Student: The target is a DUF1830 domain-containing protein from Cyanobacteriota: MTTESLKILQTFGWDSVSYKVLVQAKSGNRYLLWYYYPLAIEVGQEVLISFSYNTWVQINNPRNGKSSKIHQVSKIS

The starting nanobody, numbered sequentially rather than by an antibody scheme, is: QVQLQESGGGLVQPGGSLRLSCAASGFTDGIIFFSWVRQAPGEGREWVSTIVEVNGYTYYADSVEGRFTIARDNVKNTLYLLMDSLKSDDTAVYYCARVVGGGSSSEFNYWGQGTQVTVSS

Co-folded model of the target and the binder:
Amino acid sequence: MTTESLKILQTFGWDSVSYKVLVQAKSGNRYLLWYYYPLAIEVGQEVLISFSYNTWVQINNPRNGKSSKIHQVSKIS
Amino acid sequence: QVQLQESGGGLVQPGGSLRLSCAASGFTDGIIFFSWVRQAPGEGREWVSTIVEVNGYTYYADSVEGRFTIARDNVKNTLYLLMDSLKSDDTAVYYCARVVGGGSSSEFNYWGQGTQVTVSS
């Protein structure tokens, strides 16, 4: 399992069945993430994404220790 | 199972310095980050600082940034908090904590008894 830091560009709060956020990787690529558990994240902060074999597994907030399994991911750019 | 044991606390005057240690024993896969959290009497726990396992990035609460430094020694499996320019508001019991991956959701896991830091004139 590997971990990367991504920047929060926008938060959407609860989006029908999960929380939704727009993040940007260091590559510049942008992704929409859906996750199950509230993380108390804010625009401009960084979150840690855990991966298993290129599968997005977990989103983590290093500032409060909260984490959530990722429900779905969609690349925007 | 990993056990976390904090030490290095004590009584210090304002403006003083302390170094806290958190010794870890045992083996744990999947650690995402380690953190220091503190709790003053009659208050909730307050996050202080985090260091990310894989890349060493550090994060600090606004109240301690510029005064505290978190560091990790992977050889000794020890987490440190270097505390400078201490203020009375820093008086608290300090705990080390960690987050591991692989669950549906998680919060800080606090395994130690903490170490008391008291800043008084």

Tutor: All the structures and binding effects here are computed, and would need experiments to confirm them.

Student: The first candidate changes G to A at position 102, in the binder's CDR3. The glycine backbone hydrogen-bonds to target Q58. Does the mutation weaken binding?

Tutor: Yes, it is predicted to. No reliable pose emerges, so I can only infer that this spot needs glycine's small size or backbone freedom. The starting design remains the current lead.

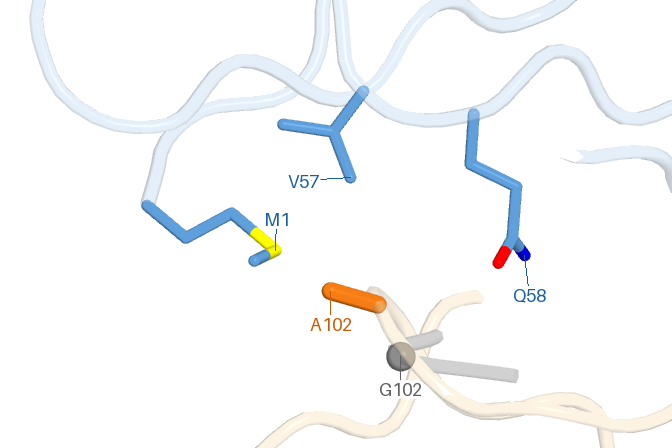
G to A at position 102, with the old side chain gray, the new one orange, and target M1, V57 and Q58 blue. The close-ups each come from a single predicted structure, whose polar contacts are dashed; the text goes by what most predictions agree on, which may be fewer bonds.

Student: In CDR1, I32 rests against target N60. Would dropping I to Y at position 32 from the panel mean missing a better binder?

Tutor: No, drop it; predicted binding declines. The binder's placement is uncertain, but tyrosine may fit beside N60 less well than a compact, nonpolar side chain.

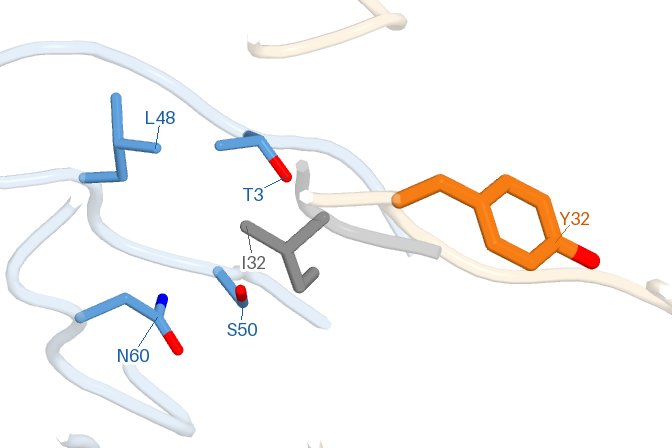
I to Y at position 32, overlaid on the earlier pose near target T3, L48, S50 and N60.

Student: T50, in CDR2, touches target P62 and hydrogen-bonds to its backbone. Is T to I at position 50 likely to hurt the interaction?

Tutor: Yes, the prediction is that it hurts. There is no dependable structure, but isoleucine lacks a hydroxyl, so that hydrogen bond is presumably lost.

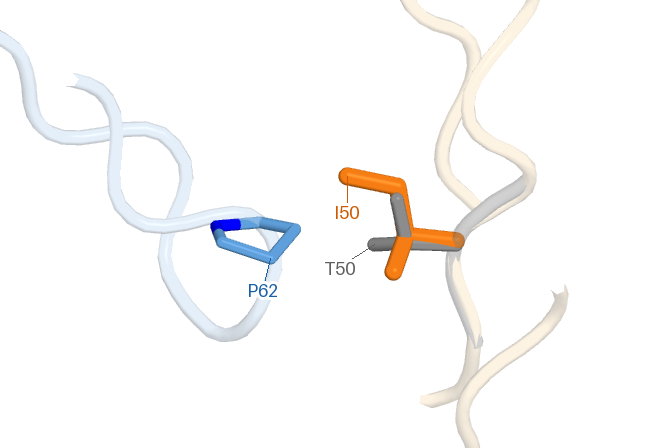
T to I at position 50, overlaid on the earlier pose beside target P62.

Student: G103, in CDR3, only grazes target Q58 and K69. Is G to W at position 103 tolerated without loss of affinity?

Tutor: No, computed affinity falls, and the pose is unresolved. Light contact need not mean spare room: tryptophan may crowd the target or distort the loop.

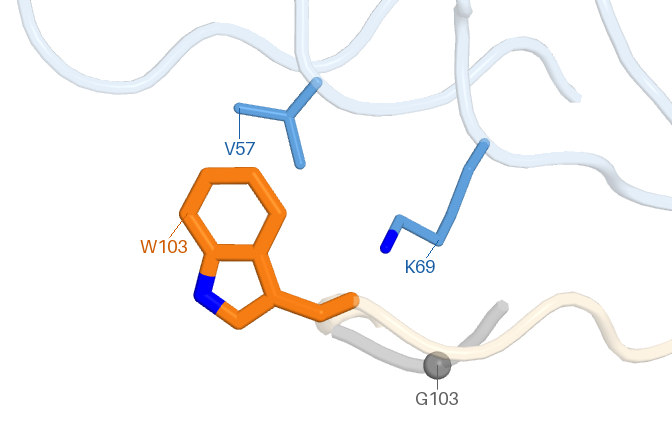
G to W at position 103, with target V57 and K69.

Student: Back to binder G102 and its backbone bond to target Q58. After G to L at position 102, does the binder attach better?

Tutor: No, it is expected to attach less well, with no clear pose. Alanine and leucine both cost something, which suggests that even a small side chain is unwelcome here.

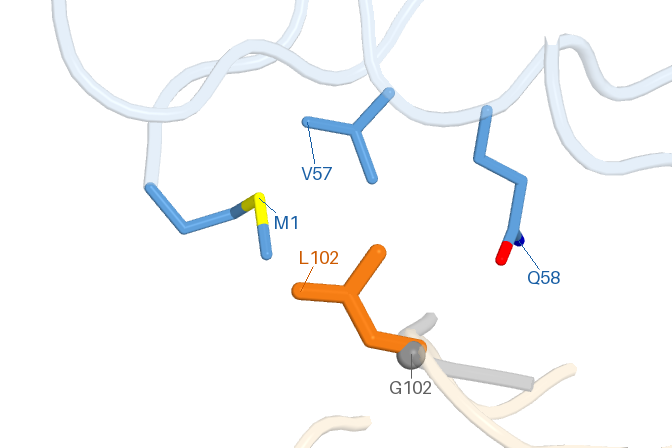
G to L at position 102, with target M1, V57 and Q58.

Student: F108, in CDR3, lies against target N64 and G65. Does F to V at position 108 weaken binding?

Tutor: Yes, modelled binding weakens. The new contacts are uncertain, but a flat ring can cover the exposed backbone around a glycine, and valine is probably too short to do so.

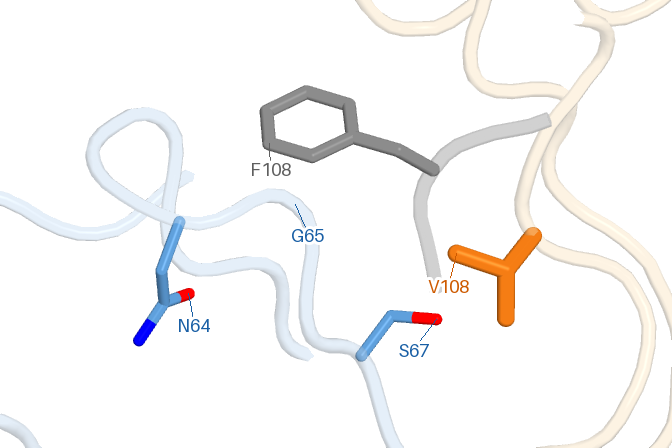
F to V at position 108, superimposed on the earlier pose near target N64, G65 and S67.

Student: T to L at position 50 again replaces the threonine bonded to target P62. Would I miss a better binder by skipping it?

Tutor: No, predicted binding declines, and no convincing pose appears. Like isoleucine, leucine offers nonpolar bulk, which apparently cannot stand in for a small hydrogen-bond donor.

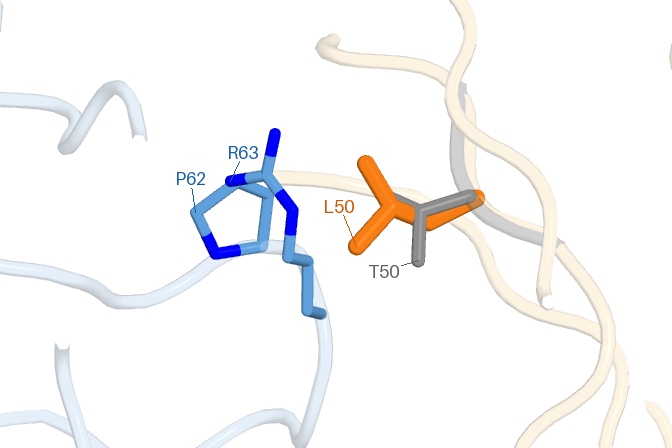
T to L at position 50, superimposed on the earlier pose near target P62 and R63.

Student: Y59, in CDR2, hydrogen-bonds to target E46 and leans on P62. Is Y to R at position 59 likely to hurt?

Tutor: Yes, it is predicted to. Arginine could in principle pair with E46, but no trustworthy pose supports that. Tyrosine may suit this spot because it supplies both a hydroxyl for the glutamate and a ring for the proline.

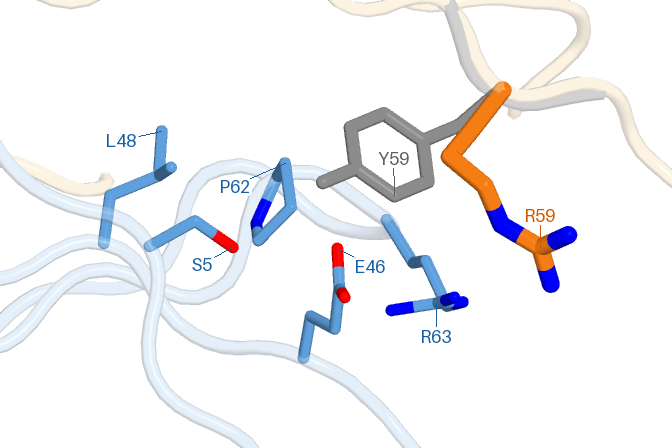
Y to R at position 59, laid onto the earlier pose near target E46, L48 and P62.

Student: S105, in CDR3, sits against target Y37. Is S to A at position 105 tolerated?

Tutor: No, some computed affinity is lost. The binding geometry is unclear, but alanine removes only the hydroxyl, which hints at a polar role for this serine.

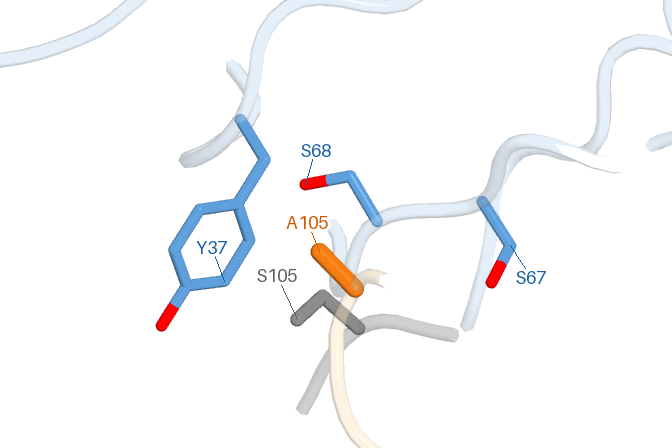
S to A at position 105, with target Y37, S67 and S68.

Student: Y57, in CDR2, hydrogen-bonds to target K26. After Y to K at position 57, does the binder attach better?

Tutor: Yes, it is predicted to attach far better. K57 forms a salt bridge with target E46 in place of the bond to K26, and matching that negative charge probably explains the gain. This candidate becomes the current lead, so K57 carries forward.

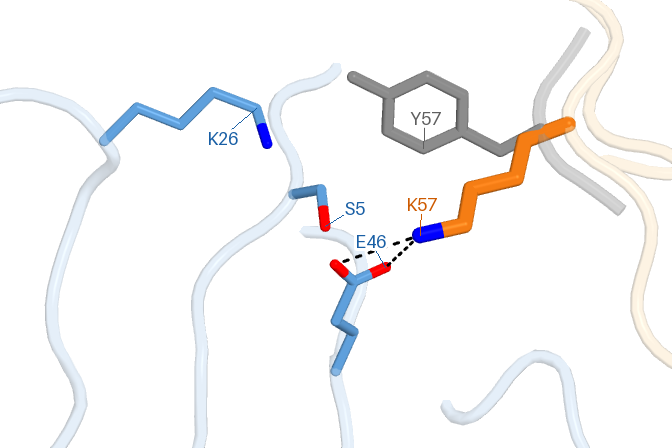
Y to K at position 57, with target S5, K26 and E46.

Student: In this lead, T50 still touches target P62 and bonds to its backbone. Does T to R at position 50 weaken binding?

Tutor: Yes, severely in the prediction, leaving no credible pose. Arginine can donate hydrogen bonds but is much longer. Together with isoleucine and leucine, it suggests that the position needs a side chain both small and polar.

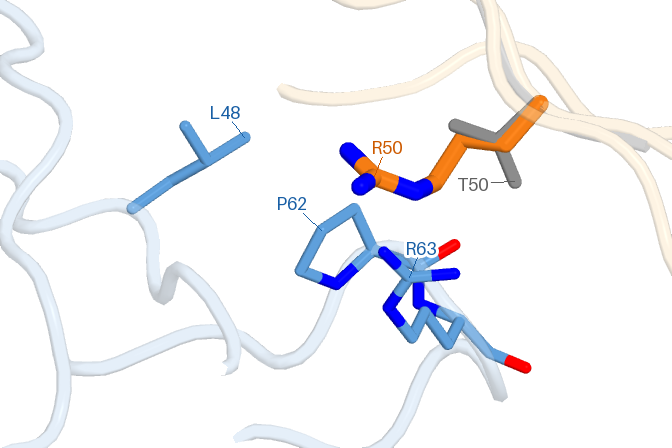
T to R at position 50, overlaid on the earlier pose near target L48, P62 and R63.

Student: F33, in CDR1, nestles against target L48, N61, P62 and G65. If I drop F to N at position 33, do I miss a better binder?

Tutor: No, predicted binding falls sharply. The binder cannot be placed with confidence, but a small polar amide seems a poor substitute for a hydrophobic ring spanning that patch.

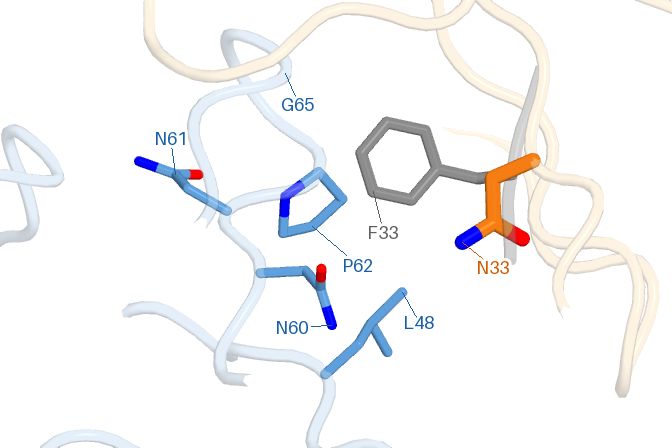
F to N at position 33, laid onto the earlier pose near target L48, N61, P62 and G65.

Student: F to L at position 33 replaces the same ring on the same patch. Is that likely to hurt?

Tutor: No, the modelled interaction stays about the same. Of those contacts L33 keeps only target P62, and binder F108 loses a backbone hydrogen bond that it makes to target G65 in the current lead. The contacts don't explain why this costs so little; perhaps hydrophobic cover of P62 is what matters most. The current lead keeps F33.

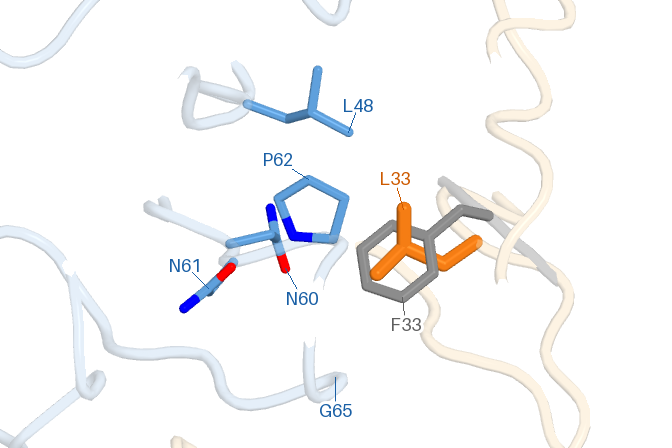
F to L at position 33, with target L48, N61, P62 and G65.

Student: In the current lead, S105 touches target Y37 and also hydrogen-bonds to the backbone of K69. Is S to V at position 105 tolerated?

Tutor: No, predicted affinity drops. Valine only brushes target Y37 and S67, and the bond to K69 is gone. As with alanine, the missing hydroxyl is a likely cause.

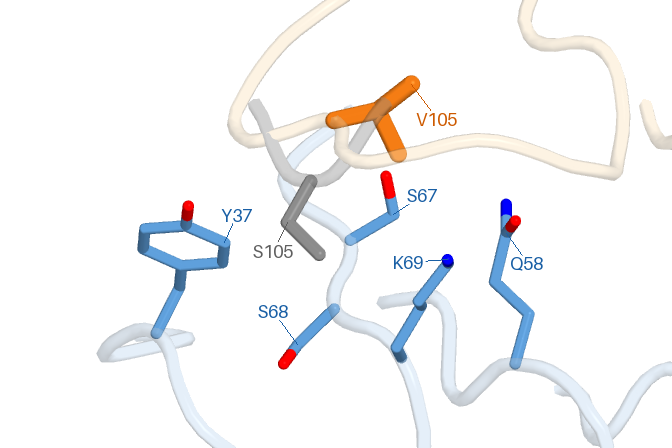
S to V at position 105, with target Y37, S67 and K69.

Student: G101, in CDR3, makes only faint contact with target M1, S50 and Q58. After G to L at position 101, does the binder attach better?

Tutor: Yes, it is expected to. Leucine settles against target M1, V57 and Q58, probably burying surface that glycine leaves open. Neighbouring glycines can thus differ greatly in what they accept. The current lead now carries K57 and L101.

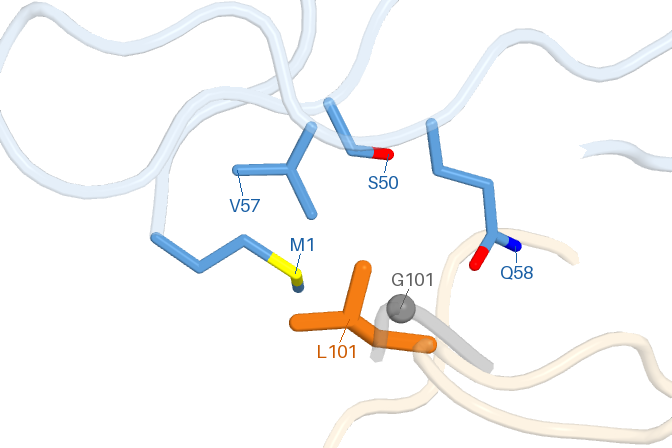
G to L at position 101, with target M1, S50, V57 and Q58.

Student: V99, in CDR3, presses against target G65. Does V to T at position 99 weaken binding?

Tutor: Yes, by a large computed margin. Threonine hydrogen-bonds to the G65 backbone and binder F33 gains contact with target N60, but binder F108 loses its backbone bond to G65. The new hydrogen bond may not repay the cost of taking a hydroxyl out of water.

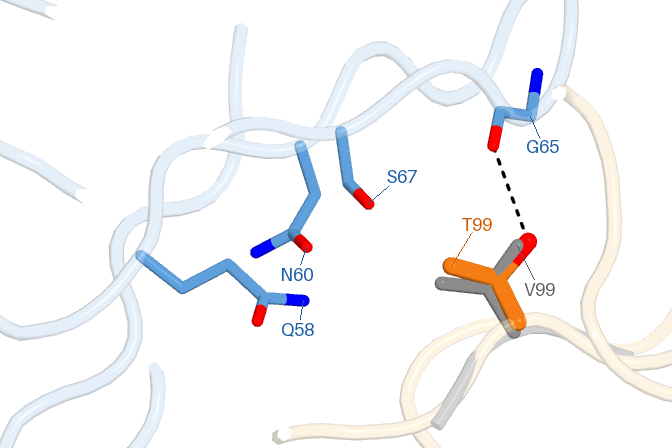
V to T at position 99, with target Q58, N60, G65 and S67.

Student: I to N at position 32 replaces the isoleucine resting on target N60. Would leaving it out mean missing a better binder?

Tutor: No, predicted binding is far weaker, with no settled pose. Since tyrosine also does worse, I infer a preference for an aliphatic side chain, whether for contact or for shaping CDR1.

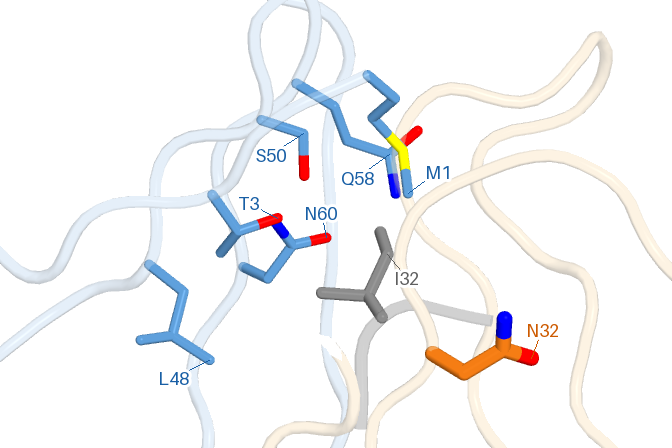
I to N at position 32, superimposed on the earlier pose near target T3, L48, S50 and N60.

Student: E107, in CDR3, forms a salt bridge with target K66 in the starting design, but simply lies against it in the current lead. Is E to G at position 107 likely to hurt?

Tutor: No, it is actually predicted to help. Glycine hardly contacts target N64, G65 and K66, but binder S105 gains hydrogen bonds to the backbone of target S67 through both its backbone and its side chain. Binder F33 trades target N61 for N60, I32 loses its packing on N60, and binder V100 loses a backbone bond to target Q58. Added flexibility may let CDR3 lie better along the S67 strand. G107 joins K57 and L101 in the current lead.

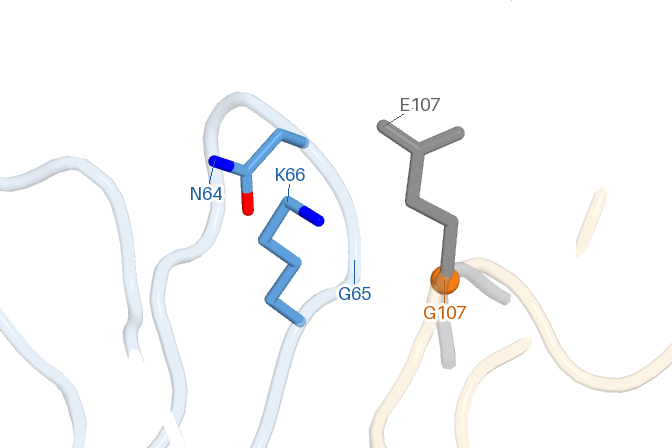
E to G at position 107, with target N64, G65 and K66.

Student: With G107 in place, binder V99 still rests on target G65. Is V to T at position 99 tolerated in this setting?

Tutor: No, much of the predicted affinity is lost. Threonine now merely skims target N60, binder V54 loses contact with target T3, and the S105 side chain loses its bond to target S67. The contacts differ between the two threonine candidates, so the shared problem is probably polarity where valine offers a methyl group.

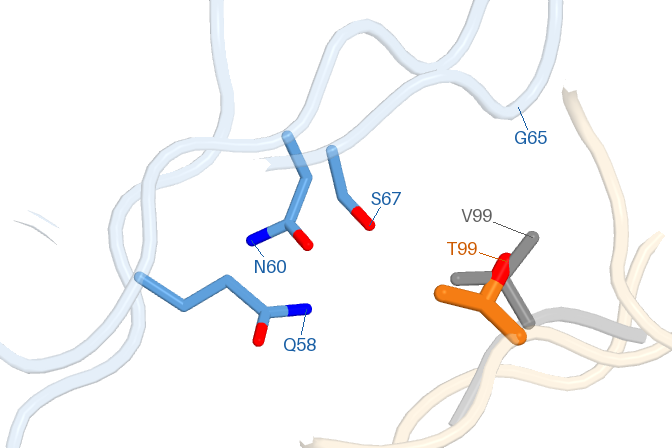
V to T at position 99 in the G107 design, with target Q58, N60, G65 and S67.

Student: Which candidate ranks best overall?

Tutor: The one combining Y to K at position 57, G to L at position 101 and E to G at position 107. It is predicted to bind far better than the start, with a confidently modelled interface: QVQLQESGGGLVQPGGSLRLSCAASGFTDGIIFFSWVRQAPGEGREWVSTIVEVNGKTYYADSVEGRFTIARDNVKNTLYLLMDSLKSDDTAVYYCARVVLGGSSSGFNYWGQGTQVTVSS

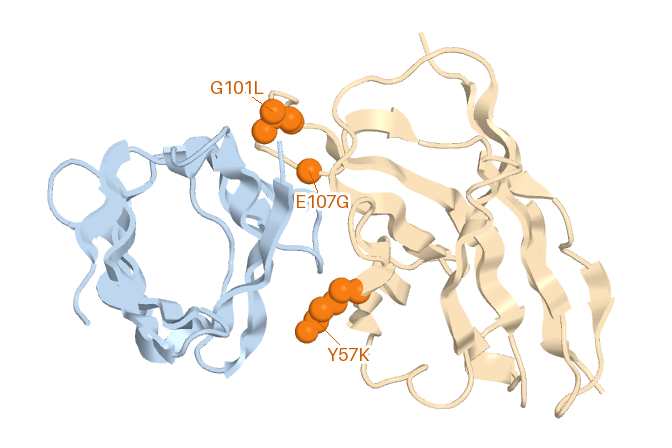
The final complex, with the target pale blue, the binder pale orange, and side chains that differ from the start as orange spheres.

Student: So what does this target want from a binder?

Tutor: The predictions favor close, largely nonpolar cover of the target's stretch from P62 to G65 and nearby L48. Binder F33, V99 and F108 supply it, with leucine about as good at 33, while small, polar T50 bonds to the P62 backbone. Binder W47, V52 and V54 also make contact, though no candidate tests them.

At target E46, they favor lysine at binder position 57 for a salt bridge and tyrosine at 59 for a hydrogen bond and packing. In CDR3, they favor leucine at 101 against target M1 and Q58, glycine at 102 bonding to Q58, serine at 105 pairing with the S67 strand, and glycine at 107.

They argue against larger residues at binder positions 50 and 102, tryptophan at 103, arginine at 59, asparagine at 33, threonine at 99, valine at 108 and losing the hydroxyl at 105. Isoleucine also fares better than tyrosine or asparagine at 32, although its packing on target N60 is absent from the final model.